The target is a bacterial HTH araC/xylS-type domain-containing protein, possibly just one domain of it.

Target sequence: MNISMTHLDLLENKQDIPILALGIQKEILYRILMGEQGHRLRHIVSIGSTSYRISQSIEWLKKNFNHSFSIHALAEQVNMSASSFHQHFKTMTSTTPLQFQKQLRLQEARRLMFEERLDAATASFQVGYESPSQFNREYARLFGLPPLQDISKLHDLSNI

Starting nanobody, numbered sequentially rather than by an antibody scheme: QVQLQESGGGTVQPGGSLKLSCSAAPELDFSKYNFGWFRQAPGQEREFVAGIRWEGGSTYYADSVKGRFTISRDNAMNAVYLQMNSVKAEDTAVYYCAALKYRGRGSRGRTKAYWGQGTQVTVSS

The two are predicted to dock like this:
């Protein structure tokens, strides 16, 4: 397994810098699941296993995080009970399906603001938030700064 | 080519009401776009006012207008509306309708926005 090199890849991707606040172990797993390395891990796990079913749900979430979803429907889609799905999802990802969706939304909103120059309200709307207040609170909780201050800081750092 | 046309702008007294309309050409597939109202006052940057998602119809409001403005849509008329109530002087701006398409993380493409030409709203005594 190439975990040490995955750490270096995470540090080179500025959009993933805020995920490092979740802890090194969680950041490694998140990066593996979101990137090319997640595909390689799925090759090792047998088809139909619990880990394979969770990885399928993660792929679905990566493509559909901007829509609301039912935990029961997602669990059924991968042939798991809701309770088993929630438990194994948490074991594998160290978070819940809903919190994982929030992380995906916040990371994408940050990318939209930083790379595509969207304002915070437009970015939060595009990734599926229903309240600017909730977006601002959850963004600051994850990244340590409100959206505008965080993006301003990132632009300052990229100019160095 | 996506063409959007705003209407319903004008002058209104503080505390009054005004309804803006945004219509789209028939070739626009509304199921592929979220819609938003934006506004720009002189000397300020354009800001998001309200949005409505086509899928599920959920709405989103800037804090400065929440409780006073209502966004809605009419599928039969291919139109989006902004009902402005209890207007304030700070609501004076050119209001723009936009069709917004989120392309997703895997597409690597830029998020596209198609804009109308704008309609002036002036709140004055």
């Amino acid at each position: 397994m190439n975990i040490s090199m995955t750490h270096l890849d995470l540090l080179e991707n500025k959009q993933d810098i805020p995920i490092l606040a979740l802890g090194i172990q969680k950041e490694i797993l998140y990066r593996i699941l979101m990137g090319e390395q997640g595909h390689r891990l799925r090759h090792i796990v047998s088809i139909g296993s619990t880990s394979y079913r969770i990885s399928q749900s993660i792929e679905w979430l990566k493509k559909n995080f901007n829509h609301s979803f039912s935990i029961h429907a997602l669990a059924e889609q991968v042939n798991m009970s809701a309770s088993s799905f929630h438990q194994h999802f948490k074991t594998m990802t160290s978070t819940t399906p809903l919190q994982f969706q929030k992380q995906l939304r916040l990371q994408e909103a940050r990318r939209l603001m930083f790379e595509e120059r969207l304002d915070a309200a437009t970015a939060s709307f595009q990734v599926g938030y229903e309240s600017p207040s909730q977006f601002n609170r959850e963004y600051a909780r994850l990244f340590g700064l409100p959206p505008l201050q965080d993006i301003s800081k990132l632009h300052d750092l990229s100019n160095i | 080519q996506v063409q959007l046309q705003e209407s319903g702008g004008g002058t209104v007294q503080p505390g009054g009401s005004l309804k803006l309309s945004c219509s789209a050409a028939p070739e626009l597939d509304f199921s592929k776009y979220n819609f938003g109202w934006f506004r720009q006052a002189p000397g300020q940057e354009r800001e998001f006012v309200a949005g409505i998602r086509w899928e599920g119809g959920s709405t989103y409001y800037a804090d400065s207008v929440k409780g006073r403005f209502t966004i809605s849509r009419d599928n039969a008329m291919n139109a989006v509306y902004l009902q402005m109530n209890s207007v304030k002087a700070e609501d004076t701006a050119v209001y723009y309708c936009a069709a917004l398409k989120y392309r997703g993380r895997g597409s690597r493409g830029r998020t596209k926005a198609y804009w109308g030409q704008g309609t002036q709203v002036t709140v004055s005594s």

All structures and outcomes here are computed, and none comes from measurement.

## Candidate 1: K101G

Lys101, in the binder's CDR3, only grazes the target's Gln126. Assuming the binder acquires K101G, the complex is predicted to be much less stable.

No reliable binding pose emerges. So faint a contact hardly explains the loss, though glycine may leave this version of the loop too flexible. The starting design remains the template.

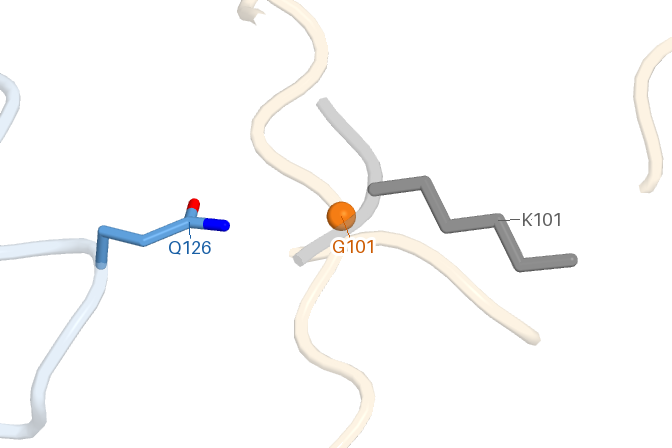
K101G beside target Gln126, with the old side chain in gray, the new residue in orange and the target in blue. These views use one predicted model apiece and draw its polar contacts as dashes; the text follows the consensus of the predictions, so the two can differ.

## Candidate 2: I52Y+Y102S+R110F

Binder Ile52 brushes target Phe125. Binder Tyr102 rests against Asn66, Glu108 and Leu112 and hydrogen-bonds to Glu108, while binder Arg110 bonds to the Glu115 backbone and leans on Glu116. For this variant, the predicted strength of binding shrinks.

Its position on the target is uncertain. Serine lacks tyrosine's reach and phenylalanine lacks arginine's hydrogen-bond donors, but no substitution can be singled out. The template stands.

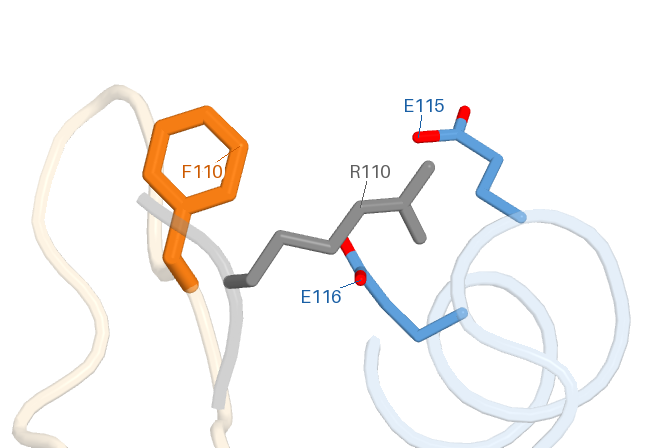
R110F with target Glu115 and Glu116.

## Candidate 3: R53Y+K101R+Y102W

Arg53, in the binder's CDR2, hydrogen-bonds to the target backbone at Phe125 and Tyr129 and lies against Phe125 and Gly128. Binder Lys101 skims Gln126, and Tyr102 bonds to Glu108. Once R53Y+K101R+Y102W is in the sequence, affinity is expected to be far lower.

The model finds no convincing pose. Losing both arginine's guanidinium group and the hydroxyl at position 102 could strip away well-placed hydrogen bonds. None of these substitutions is kept.

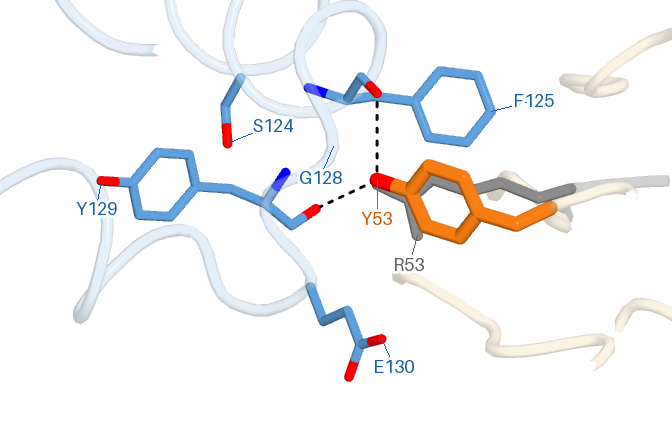
R53Y with target Ser124, Phe125, Gly128, Tyr129 and Glu130.

## Candidate 4: T111R

Binder Thr111 hydrogen-bonds to target Glu116 through both backbone and side chain. Taken alone, the T111R variant may well bind far less tightly than the template, by the model's estimate.

It has no dependable pose. Arginine might seem a natural partner for glutamate, but a residue whose backbone lies this close to the target probably has little room for a long side chain. Thr111 stays.

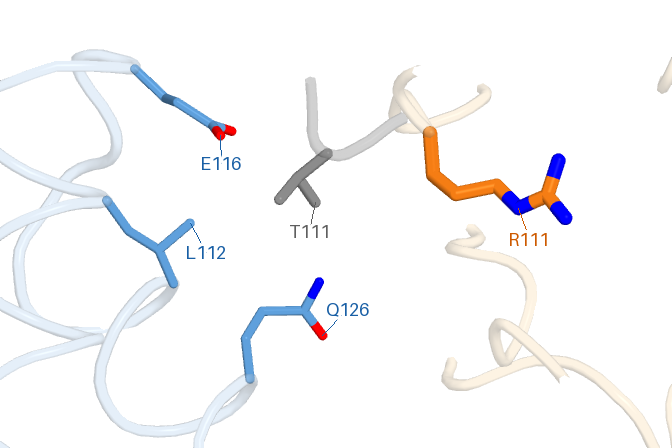
T111R laid onto the template's pose, with target Leu112, Glu116 and Gln126.

## Candidate 5: S31R+E55K+S107G

Binder Glu55 touches and hydrogen-bonds to target His67, whereas Ser31 and Ser107 have no lasting target contact. With S31R+E55K+S107G, the binder's modelled hold on the target tightens.

Lys55 still rests on His67 but without the hydrogen bond, and binder Tyr60 loses its bond to Ser124. Arg31 and Gly107 make no consistent contact. The contacts therefore leave the gain unexplained, although added positive charge or altered loop flexibility could contribute. This candidate becomes the template.

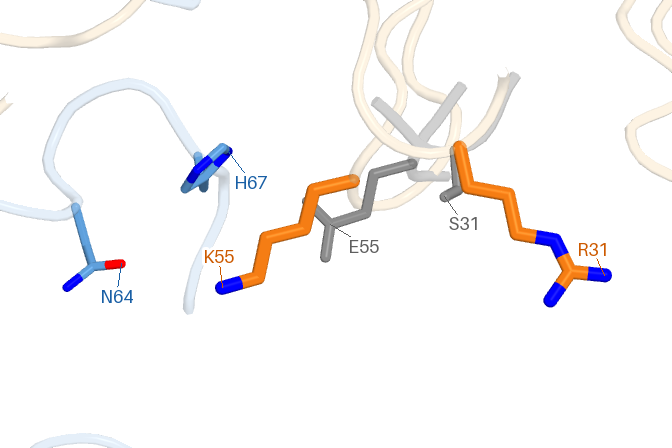
E55K and S31R, with target Asn64 and His67.

## Candidate 6: K101E+R105L+T111R

Binder Lys101 grazes Gln126, and Thr111 bonds to Glu116. Binder Arg105 lies against target Glu108, close to the like charge of target Arg111. The predicted affinity conferred by K101E+R105L+T111R trails that of the template by a wide margin.

No clear pose is found. T111R, already damaging by itself, may be sufficient cause, so little is learned about the other substitutions. All are discarded.

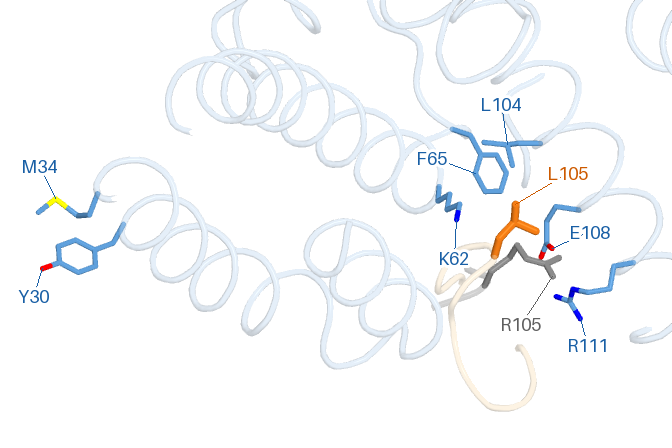
R105L with surrounding target residues, including Lys62, Phe65, Glu108 and Arg111.

## Candidate 7: F35W+L100I+R105N

Binder Phe35 just reaches target Phe125, Leu100 packs against that ring, and Arg105 sits by Glu108. Assuming the binder acquires F35W+L100I+R105N, the computed complex is less stable.

Trp35 still only brushes Phe125, Ile100 contacts Gln126 instead of the ring, and Asn105 merely skims Lys62 and Lys63. Binder Tyr60 regains its bond to Ser124 and packs against Ser124 and Ser131. These gains perhaps fail to offset the packing lost at Phe125 and Glu108. The template is retained.

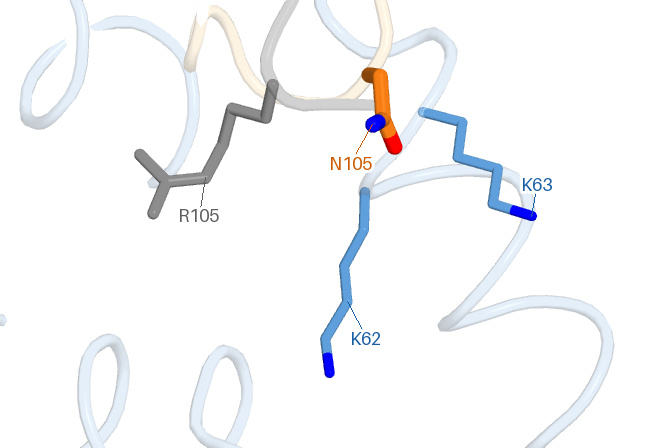
R105N near target Lys62 and Lys63, with the old binder laid onto the new pose.

## Candidate 8: T59S

Thr59, in the binder's CDR2, makes a glancing contact with target Glu130. For the T59S variant, the strength of binding is predicted to fall.

Ser59 touches Glu130 just as lightly. Binder Tyr60 picks up a bond to Ser124 and contact with Ser131, while Arg110 comes off Glu116. This exchange offers no clear explanation, though threonine's branched side chain may better support the binder's own strand. Thr59 is kept.

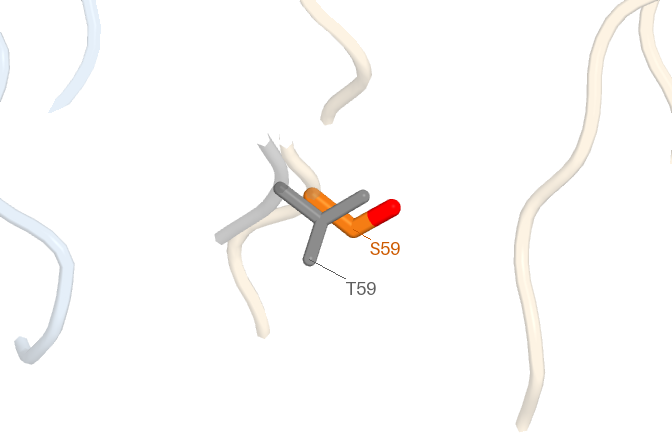
T59S, with no target residue near enough to be drawn.

## Candidate 9: N34T+T59I+Y102W

Asn34, in the binder's CDR1, lies against target Phe125 and hydrogen-bonds to Gln126. Binder Thr59 grazes Glu130, and Tyr102 fits against Asn66, Glu108 and Leu112. Once N34T+T59I+Y102W is in the sequence, modelled affinity is much lower.

The binder cannot be placed reliably. Threonine may be too short to reach Gln126, and tryptophan may fit the tyrosine's site poorly, but their effects cannot be separated. The template is unchanged.

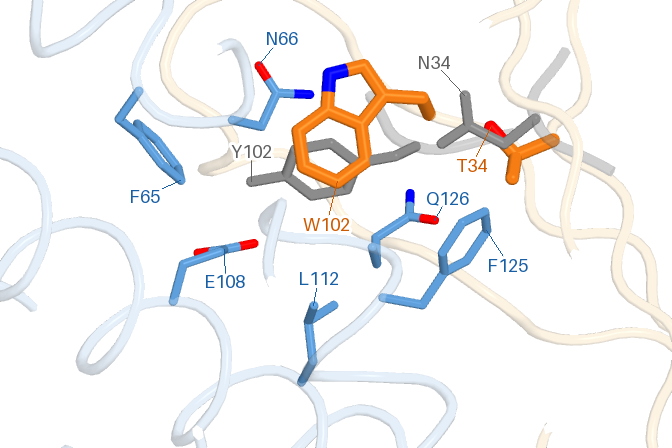
Y102W and N34T with target Phe65, Asn66, Glu108, Leu112, Phe125 and Gln126.

## Candidate 10: L100P

Binder Leu100 presses against target Phe125. Taken alone, L100P may well leave the binder far weaker than the template, according to the prediction.

No trustworthy pose results. Proline lacks leucine's hydrophobic reach and also constrains the backbone near the base of CDR3, either of which could spoil the fit around Phe125. Leu100 remains.

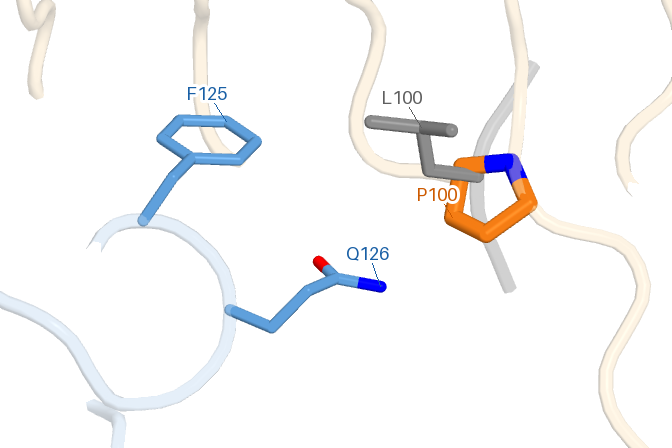
L100P laid onto the template's pose, with target Phe125 and Gln126.

## Candidate 11: G51W+R110K

Binder Gly51 lies just within reach of target Phe125, and Arg110 bonds to the Glu115 backbone while resting on Glu116. With G51W+R110K, the predicted hold on the target loosens sharply.

The pose is unresolved. Tryptophan in place of glycine could crowd the space beside Phe125, and lysine keeps arginine's charge but not its bonding geometry. Either might be responsible, and neither is adopted.

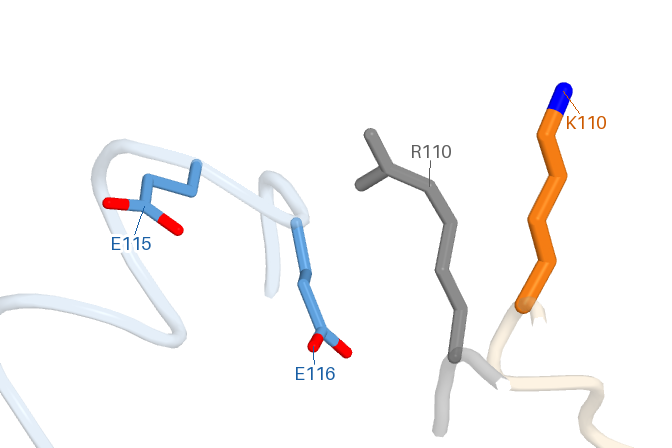
R110K laid onto the template's pose, with target Glu115 and Glu116.

## Candidate 12: I52L+K55D+L100I

Binder Ile52 brushes target Phe125, Leu100 packs against it, and Lys55 rests on His67. The computed affinity conferred by I52L+K55D+L100I falls far below that of the template.

No credible pose appears. Isomer swaps change side-chain shape, and isoleucine at position 100 misses Phe125 in candidate 7. Aspartate also shortens residue 55 and reverses its charge, so the cause remains open. The template carries on.

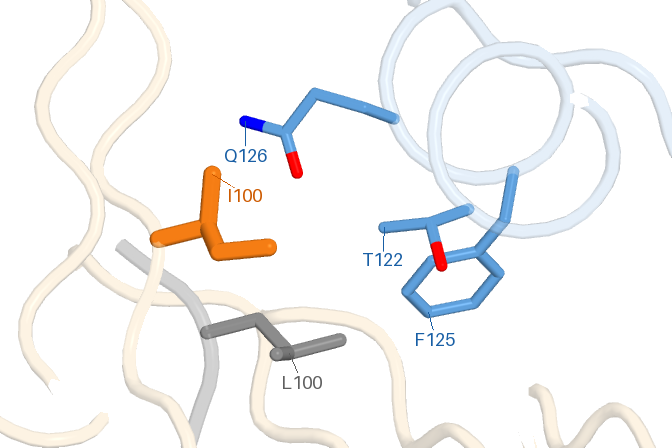
L100I with target Thr122, Phe125 and Gln126.

## Candidate 13: G104P+T111S

Binder Gly104 scarcely meets target Glu108, while Thr111 bonds to Glu116 through backbone and side chain. Assuming the binder acquires G104P+T111S, the complex is predicted to be more stable.

Pro104 settles against Lys63, Phe65 and Asn66. Ser111 keeps the backbone bond to Glu116, touches Leu118 and now hydrogen-bonds to Gln126. Binder Tyr60 gains contact with Ala121 and Ser131 and a bond to Ser124, although Asn34 releases Gln126 and Arg110 no longer packs against Glu116.

Proline plausibly stiffens CDR3 while adding contact surface, and serine may suit a site too cramped for arginine. The credit belongs to the pair, which enters the template.

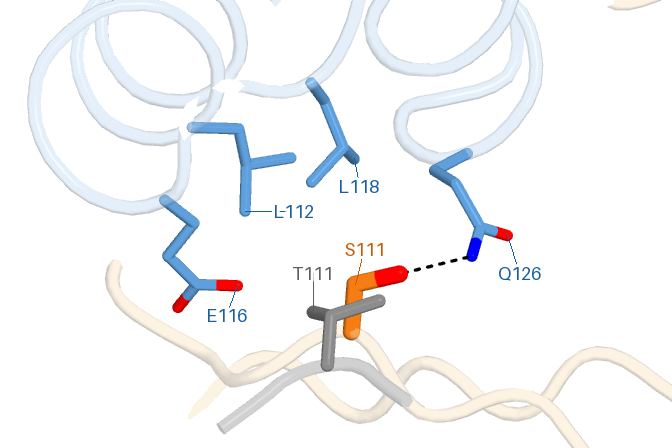
T111S with target Leu112, Glu116, Leu118 and Gln126.

## Candidate 14: K101G

In the current template, binder Lys101 still only grazes target Gln126. For the K101G variant, the predicted strength of binding grows.

The Gly101 backbone hydrogen-bonds to Gln126. Binder Asn34 recovers its own bond to Gln126, and binder Arg108 forms a salt bridge with Glu115, while Tyr60 loses contact with Ala121.

The same substitution is strongly unfavorable in candidate 1, so its effect depends on the surrounding sequence. Perhaps a loop braced by Pro104 can use glycine's freedom to approach the target, though any of the intervening substitutions could matter. Gly101 joins the template.

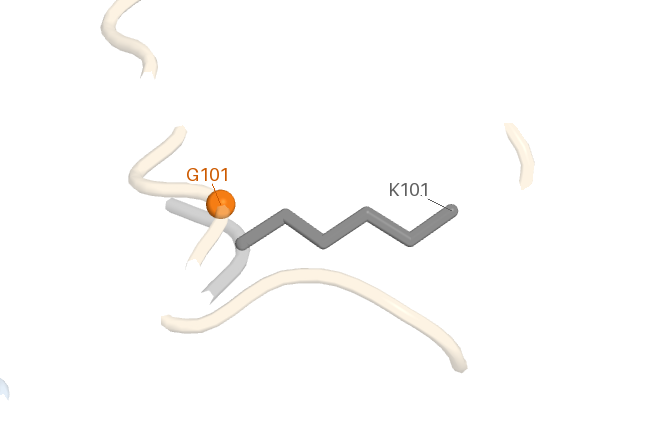
K101G, with no target residue close enough to be shown.

## Candidate 15: R53D+K55L

Binder Arg53 bonds to the target backbone at Phe125 and Tyr129, and Lys55 lies against His67. Once R53D+K55L is in the sequence, affinity is expected to be far lower.

No well-defined pose remains. Aspartate is short and cannot donate hydrogen bonds to backbone carbonyls, which makes it a likely cause, though Leu55 may contribute. The template is left as it is.

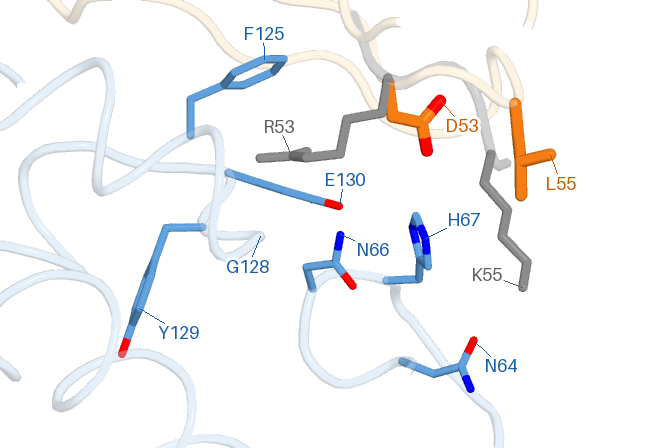
R53D and K55L laid onto the template's pose, with target residues including His67, Phe125, Gly128 and Tyr129.

## What the target asks of a binder

The best design is candidate 14, carrying S31R+E55K+K101G+G104P+S107G+T111S. Its interface is modelled with confidence, and its predicted binding far exceeds that of the starting nanobody.

Final sequence: QVQLQESGGGTVQPGGSLKLSCSAAPELDFRKYNFGWFRQAPGQEREFVAGIRWKGGSTYYADSVKGRFTISRDNAMNAVYLQMNSVKAEDTAVYYCAALGYRPRGGRGRSKAYWGQGTQVTVSS

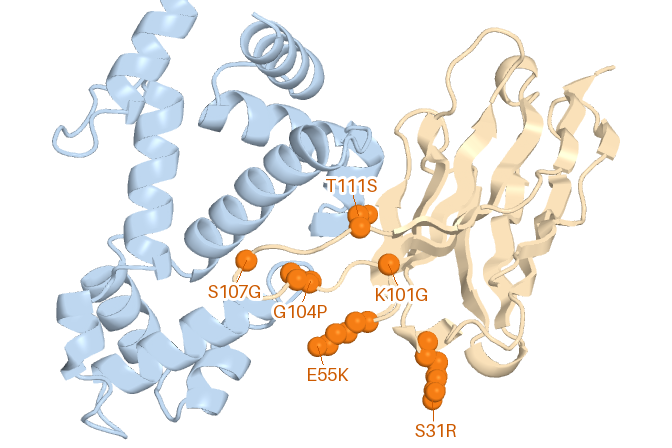
The final complex, with the target in pale blue, the binder in pale orange and side chains that differ from the start as orange spheres.

The predictions favor enclosing target Phe125 with binder Asn34, Phe48, Arg53, Tyr60 and Leu100. This calls for aromatic rings at 48 and 60, leucine at 100, and a long hydrogen-bond donor at 53 to reach the target backbone. Neighboring Gln126 takes polar partners: binder Asn34, Ser111 and the Gly101 backbone.

Beside this center, binder Tyr102 supplies both a ring for packing and a hydroxyl for target Glu108. Binder Pro104 covers Phe65 and Asn66, Trp54 and Lys55 rest on His67, and binder Arg108 pairs with Glu115. Small CDR3 residues let the backbone bond directly, with Gly107 meeting target Lys62, Gly109 meeting target Glu108 and Arg111, and Ser111 meeting Glu116.

The predictions most clearly disfavor arginine at binder position 111, proline at 100 and serine at 59. Replacing Arg53, Tyr102 or Arg110 also looks risky, although each is changed only in combination. Glycine at 101 is favored only in the later sequence background, so a substitution is best judged within the design that will carry it.